Mutating a nanobody against a Parcubacteria DUF4446 protein

The starting design is a 120-residue nanobody that sits against the strands and neighboring loops of a DUF4446 domain-containing protein from the Parcubacteria group, using all three CDRs and some framework.

Target: MFNLFRKNKKEPENLEGVLKKLKILEVNLGELSRELEELKAQSRLFFKKVGFIRYNPFLGVGGDQSFSLALLDENNDGIVITSLFSREGNRVYAKTVEKGQSSYPLSEEEKQAIEKAKGS

Starting nanobody: QVQLVESGGGLVQAGGSLRLSCAASGSIFEILFMGWYRQAPGKQREVVATSLDEEDLDYADSVKGRFTISRDNDKNTVDLQMNNLKPEDTADYYCRAMVDLEGGQFGDYWGQGTQVTVSS

The predicted pose of the binder on its target:
């Protein structure tokens, strides 16, 4: 018999035992509720909104190997990364984004990446 | 912070020539790329000729042998000499510059465009 899922549990058989178990459950529920609220607060700062655009601004390089990538949290705060791939080399830039905006001038592709992230 | 000023467009008969010029001004640390693009009515913008530096030049197949791009890093200019013009070259022509700005950030700028019309 596979009894790991039916382990001997101490079952309350009187009112005192039931009330004691209810108090333990109330404490555990309170702790779980507190942990849930903490996780929810932290999750607002997670970079879960992603926008990604590949493109090729250069002649002489095959494929769309350049890209712009936006990583935003729930508040549309985060970063946008642009990688420019050309036969003369690869250059990578990052700009901060606050509430979907940046203090730095944004390229068309960087704007598109941010809009895609906001809509994801 | 960076402005691109184009000049040289106009009306020309088929077989004629035009020279386009673009000057970049502003808080530029380094120009990474300059190029010419065009957009005919109802069509997508397409690359015409590019310059990664004064000697690293590329052309779209449709303009090879007819168009010559030249770049002057001392003046922050890029020119497009267009010879043997055809009606299919009729478009708005745009200058583009990708730069490192003073302060170490990426900028990607477009000019306002200059109209080229080639009559048959």

Every structure and binding outcome here is a computed prediction, not a measurement. Numbering runs sequentially along each chain, with no antibody scheme, and residues are the nanobody's unless marked as the target's.

F33, V47, T50, L52 and M98 gather around the hydrophobic target loop of P57, F58 and L59. F106 in CDR3 lies across target strand residues T82, L84, Y93 and K95. Salt bridges join E30 and D100 to target R91, D56 and D58 to target R87, and R96 to target E109. Each candidate is made from the best design so far, the incumbent.

Candidate 1 has T to F at position 50 and D to Y at position 56, and is predicted to perform worse than the incumbent. In CDR2, T50 rests on target L59 and D56 pairs with target R87. The mutant has no reliable pose, so added bulk and the lost charge are only possible causes.

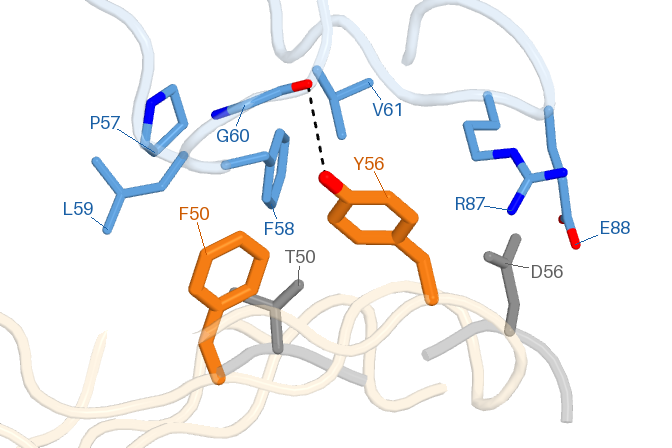
T to F at position 50 and D to Y at position 56 near target L59 and R87, with old side chains gray, new ones orange and target residues blue. Here and below, any dashes link polar atoms that lie close in one sampled model; some don't hold up in repeat predictions, and the text doesn't count them.

Candidate 2 has F to Y at position 33 and M to L at position 98, which the model says decreases binding. F33 in CDR1 and M98 in CDR3 both lean on target F58. A hydroxyl or a differently shaped side chain may fit poorly there, but the complex is too uncertain to tell.

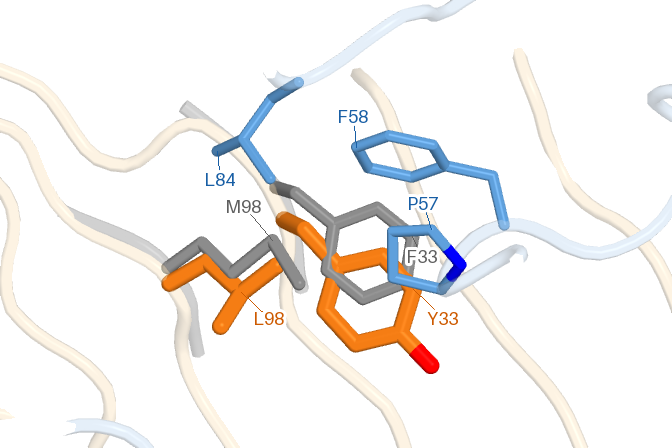
F to Y at position 33 and M to L at position 98, with target P57, F58 and L84.

Candidate 3, D to Q at position 100, brings no predicted gain or loss, and the incumbent stays. Glutamine keeps the hydrogen bond to target Y93 but gives up packing on that ring and the salt bridge to target R91. The contacts don't explain why this costs so little.

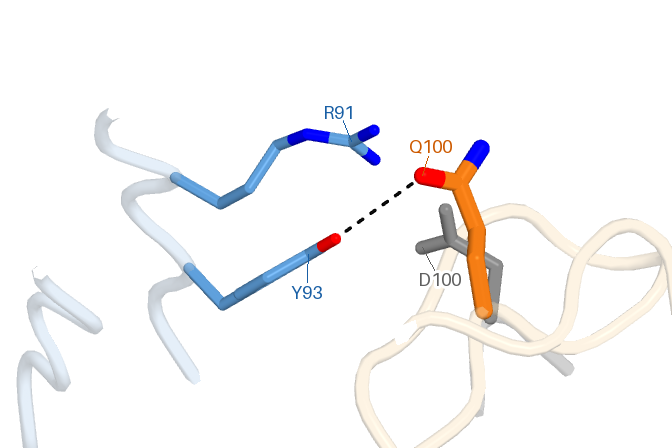
D to Q at position 100, with target R91 and Y93.

Under candidate 4, D to E at position 100, the interface is expected to become stronger. Glutamate makes the same contacts with target R91 and Y93 as aspartate. Since the equally long glutamine gives no gain, extra reach and negative charge may work together. E100 carries forward.

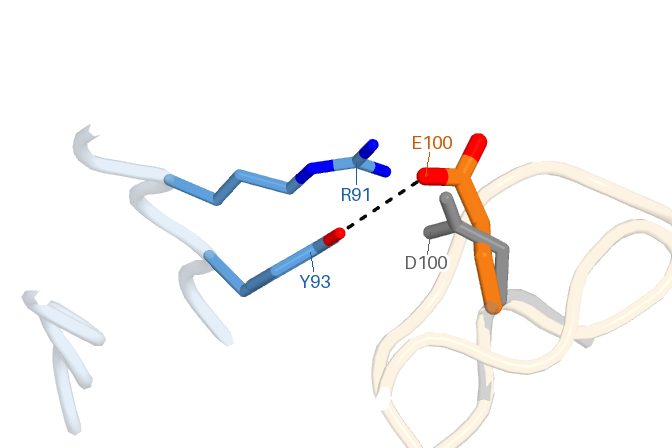
D to E at position 100, with target R91 and Y93.

Candidate 5, D to Y at position 56 and D to L at position 108, is predicted to leave the nanobody binding far less tightly. It removes the charge that pairs D56 with target R87, and the CDR3 aspartate lying against target S107. No dependable pose emerges, and the two effects can't be separated.

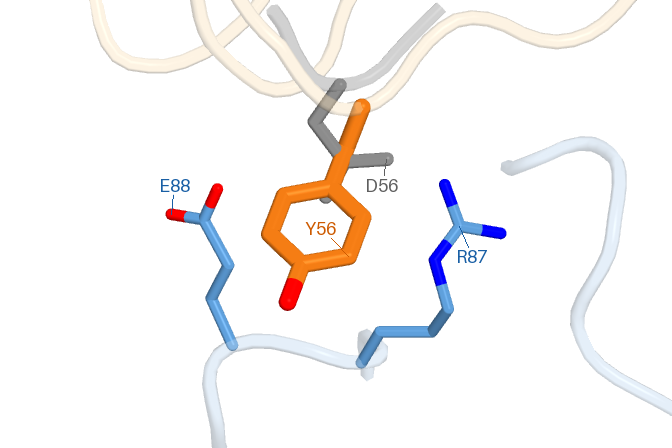
D to Y at position 56, laid onto the earlier design's pose beside target R87 and E88.

Candidate 6 has D to I at position 53 and D to N at position 58, and performs worse than the incumbent in the model. It takes a negative charge away from target E88, which might help, but D58's contacts with target L59 and R87 go too, and neither new residue holds a steady contact. M98 also comes off target F58 and L84, suggesting a wider loosening.

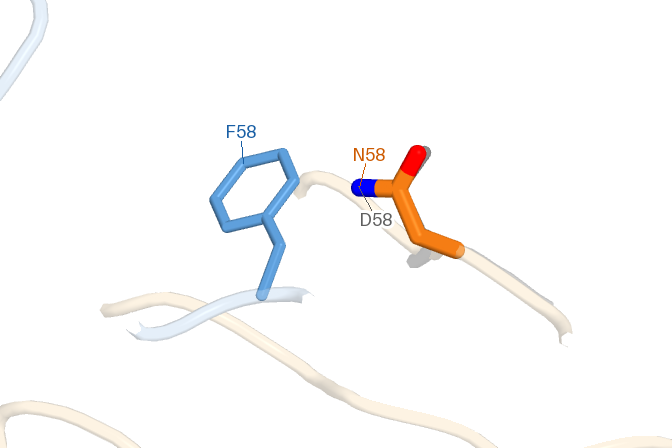
D to N at position 58 near target F58, with the old binder laid onto the new pose.

Candidate 7 has D to M at position 58 and R to G at position 96, which greatly decreases modeled binding. The original residues form salt bridges with target R87 and E109, respectively, and neither replacement is charged. That is a plausible cause, though the mutant can't be placed with confidence.

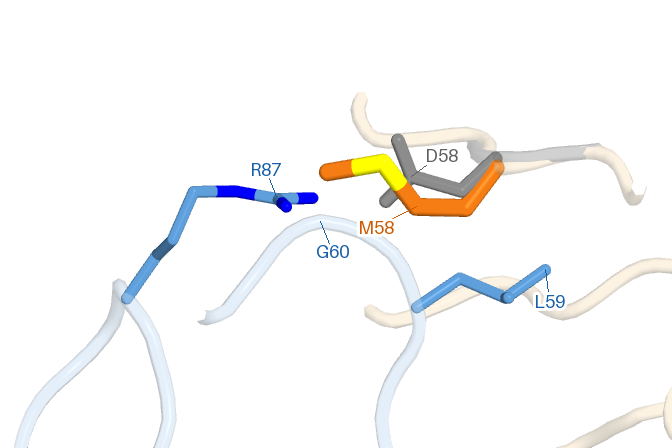
D to M at position 58, laid onto the earlier design's pose beside target L59, G60 and R87.

Candidate 8, F to G at position 33 and G to T at position 107, is a keeper, predicted to bind better. T107 settles on target P105, where glycine had no steady contact, while G33 only grazes target F58. T50 gains a hydrogen bond to the backbone of target L59, and Y37 loses its bond to the backbone of target P57. Removing the ring may let that loop reseat, but either mutation could be responsible. Both carry forward.

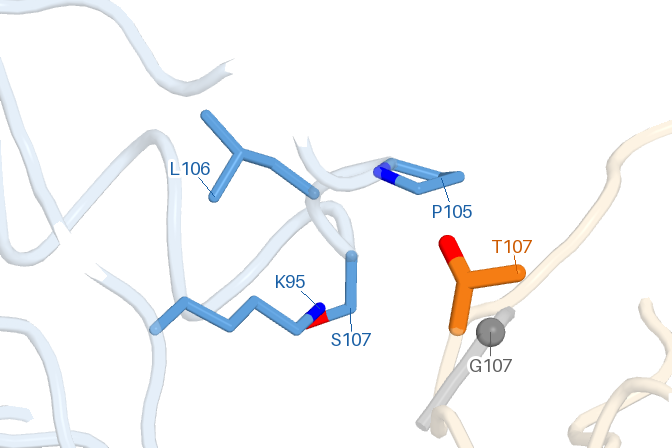
G to T at position 107, with target K95, P105, L106 and S107.

Under candidate 9, T to W at position 50 and G to W at position 104, the computed interface becomes weaker. W50 trades threonine's hold on target L59 for contacts with target P57 and F58, while M98 loses target F58, perhaps crowded out by the indole. W104 merely brushes target Y93, as glycine did.

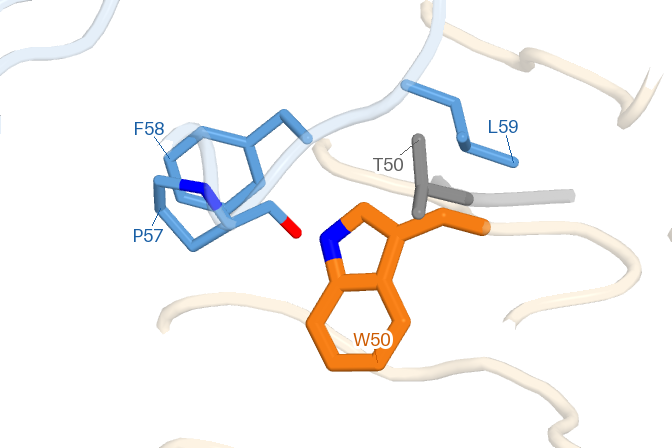
T to W at position 50, with target P57, F58 and L59.

Candidate 10 combines L to Q at position 32, Q to W at position 105 and F to E at position 106, and is expected to bind far less tightly. Q32 hydrogen-bonds to target R91 where leucine packed, and W105 keeps the contact with target Y104. E106 abandons target T82 and L84 to pair with target R91, which loses its bridge to E30. The likely lesson is that a rearranged salt bridge doesn't pay for an uncovered hydrophobic patch, though no mutation is isolated here.

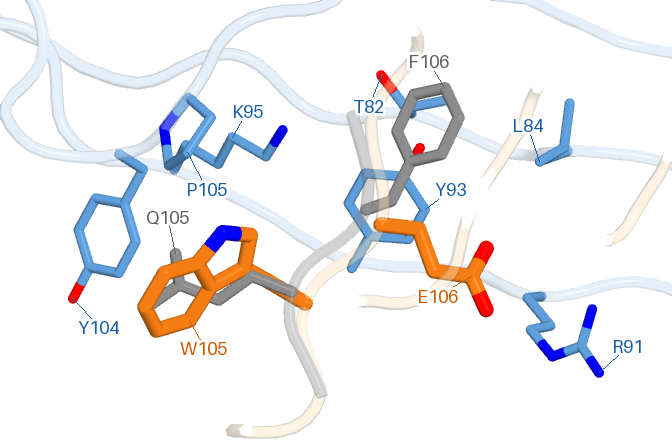
F to E at position 106 and Q to W at position 105, with target T82, L84, R91, Y93 and Y104.

Candidate 11, D to G at position 108, is predicted to perform far worse than the incumbent. D108 lies against target S107 and hydrogen-bonds to the backbone of target E108, at the start of a helix. Aspartate suits the exposed amides at such sites, which may outweigh repulsion from target E109. The mutant has no trustworthy pose, but this single mutation shows that the position matters.

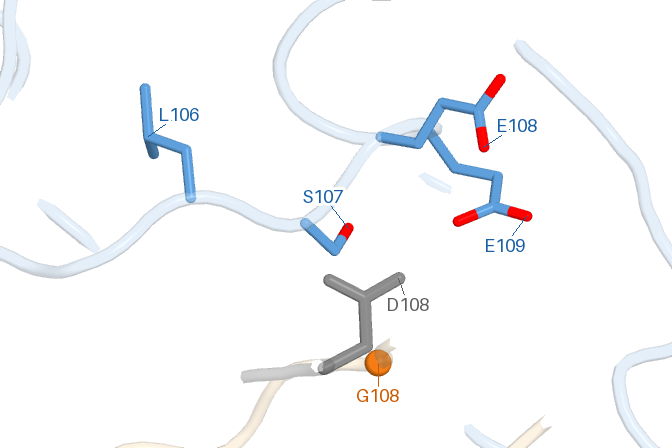
D to G at position 108, with target S107, E108 and E109.

Candidate 12 has L to R at position 32 and T to A at position 107, and according to the model this sharply decreases binding. L32 packs against target R91, so arginine could bring two positive charges together, while alanine offers less surface to target P105. Both are inferences, since the pose is unresolved.

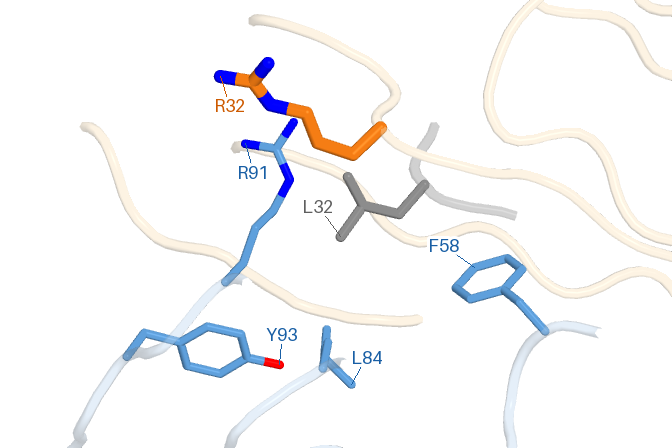
L to R at position 32, with target F58, L84, R91 and Y93.

Candidate 13, F to M at position 106 and D to E at position 108, is one to drop, with far worse predicted binding. It alters both the ring covering the target's strands and the aspartate at the target's helix. Glutamate may be too long for the backbone hydrogen bond, but there is no reliable structure to check.

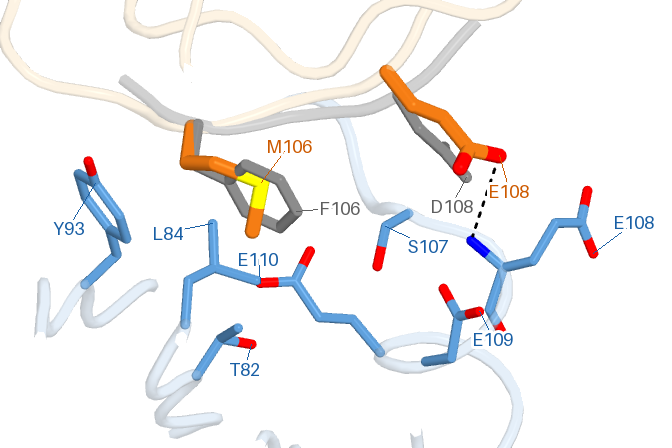
F to M at position 106 and D to E at position 108, with target L84, Y93, S107 and E108.

Under candidate 14, R to Y at position 96 and G to H at position 104, the interface is predicted to become much weaker. G104 hardly reaches target Y93, whereas R96 pairs with target E109. The model settles on no pose, but losing R96 again accompanies a large drop, which points toward that salt bridge.

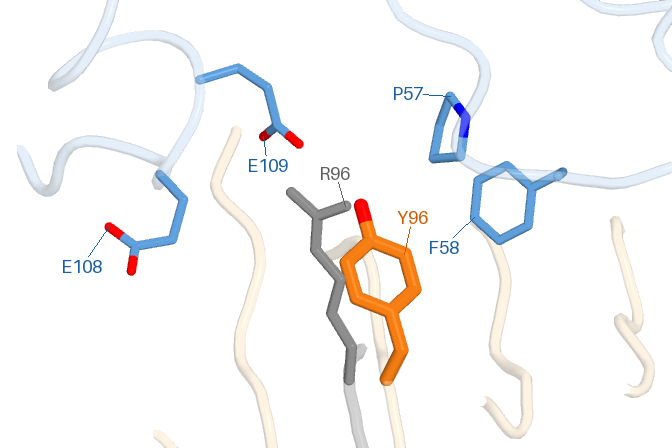
R to Y at position 96, with target P57, F58, E108 and E109.

Candidate 15, G to P at position 33 and L to F at position 101, leaves the nanobody binding less tightly in the model. Both residues gain contact, P33 with target F58 and F101 with target K95 and P105. Elsewhere, though, E30 loses target R91, L52 loses target S86, and T50 loses its hydrogen bond to target L59. The local gains seem to cost the overall fit.

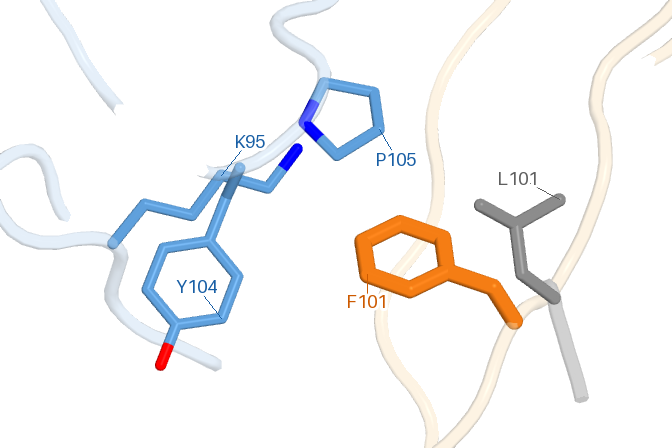
L to F at position 101, with target K95, Y104 and P105.

Candidate 16 has L to A at position 52 and D to K at position 58, and is predicted to perform on a par with the incumbent, which stays. A52 keeps target F58 while releasing target S86 and R87. K58 still rests on target L59 and G60, without aspartate's hydrogen bond. Apparently neither a large residue at 52 nor an acid at 58 is essential.

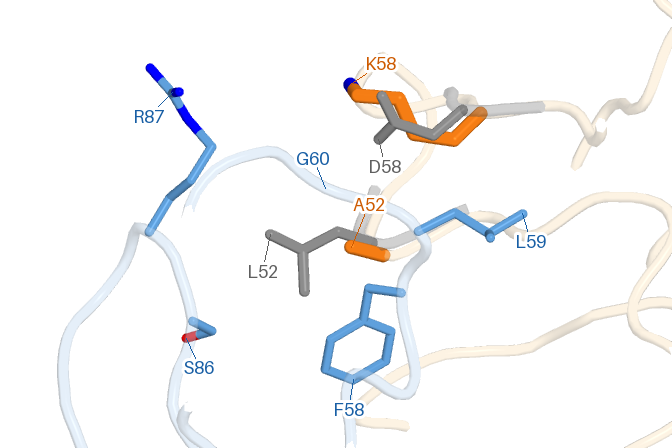
L to A at position 52 and D to K at position 58, with target F58, L59, G60 and R87.

Candidate 17 has G to Y at position 33 and F to Y at position 106, which greatly decreases computed binding. It restores a ring near target F58 and adds a hydroxyl to the ring covering target T82, L84 and Y93. Crowding or burial of a polar group could be at fault, but the placement is too doubtful to say.

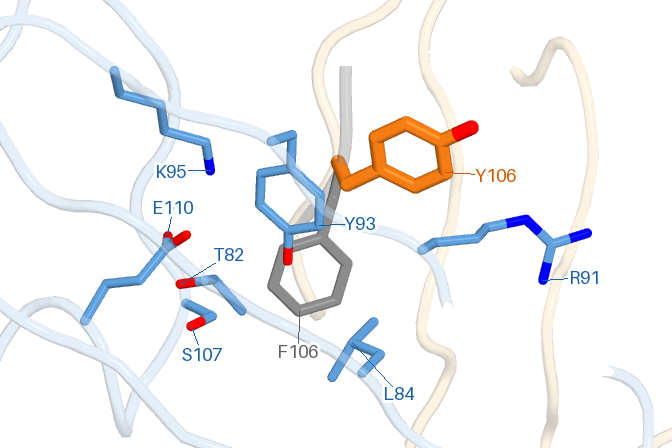
F to Y at position 106, with target T82, L84, Y93 and K95.

Candidate 18, with L to A at position 52, M to I at position 98 and F to M at position 106, is a keeper with better predicted binding. A52 stays on target F58, I98 holds target P57 and F58, and M106 covers most of what phenylalanine did. Contacts are mainly lost, so they don't explain the gain. The tolerance of M106 does cast suspicion on the glutamate at position 108 in candidate 13. All three mutations carry forward.

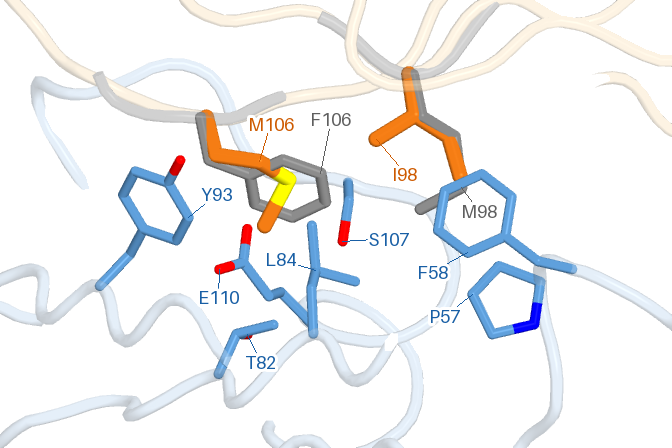
M to I at position 98 and F to M at position 106, with target P57, F58, T82, L84 and Y93.

Under candidate 19, T to F at position 50 and D to N at position 58, the modeled interface becomes stronger, and both are kept. Position 50 moves from target L59 to pack against target F58. N58 gives up the bridge to target R87, stays on target L59 and hydrogen-bonds to the backbone of target F58. Each mutation appeared in an earlier losing pair, so their value probably depends on their partners, or on room opened by G33 and A52.

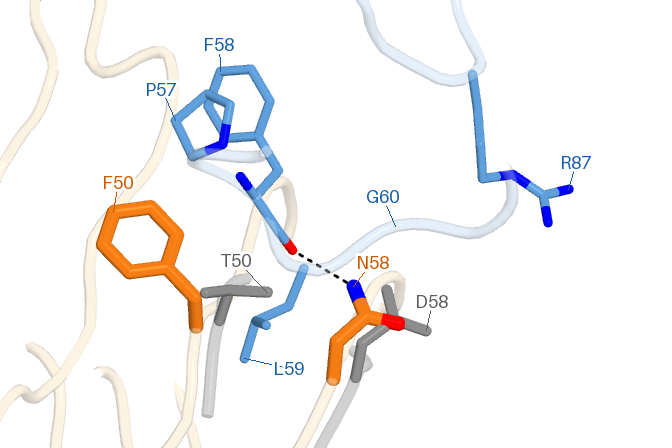
T to F at position 50 and D to N at position 58, with target F58, L59 and R87.

Candidate 19 is the best design overall, carrying G33, F50, A52, N58, I98, E100, M106 and T107. It is predicted to bind far better than the start, with moderate confidence in the interface.

Final nanobody: QVQLVESGGGLVQAGGSLRLSCAASGSIFEILGMGWYRQAPGKQREVVAFSADEEDLNYADSVKGRFTISRDNDKNTVDLQMNNLKPEDTADYYCRAIVELEGGQMTDYWGQGTQVTVSS

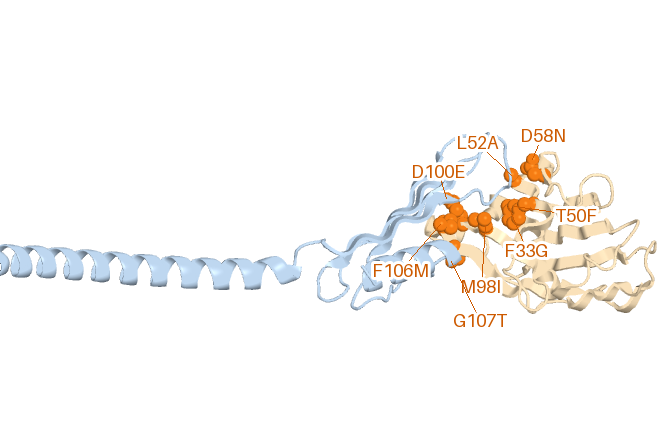
The whole final complex, with the target pale blue, the nanobody pale orange and side chains that differ from the start as orange spheres.

For this target, the predictions favor a hydrophobic cradle around target P57, F58 and L59, built from V47, F50 and I98, with small residues at 33 and 52 and N58 bonding to the loop's backbone. They favor a nonpolar side chain, M or F, at 106 over target T82, L84 and Y93, and threonine at 107 against target P105. The preferred polar anchors are E30 and E100 at target R91, R96 at target E109, and D108 at the start of the target helix. Only positions 100 and 108 are tested alone, so the rest is less certain.

The predictions argue against replacing R96 or D108, and against a charge or hydroxyl at 106, arginine at 32, or tyrosine at 33 or 56. Added bulk also looks unfavorable when it wins a local contact at the expense of others across the interface.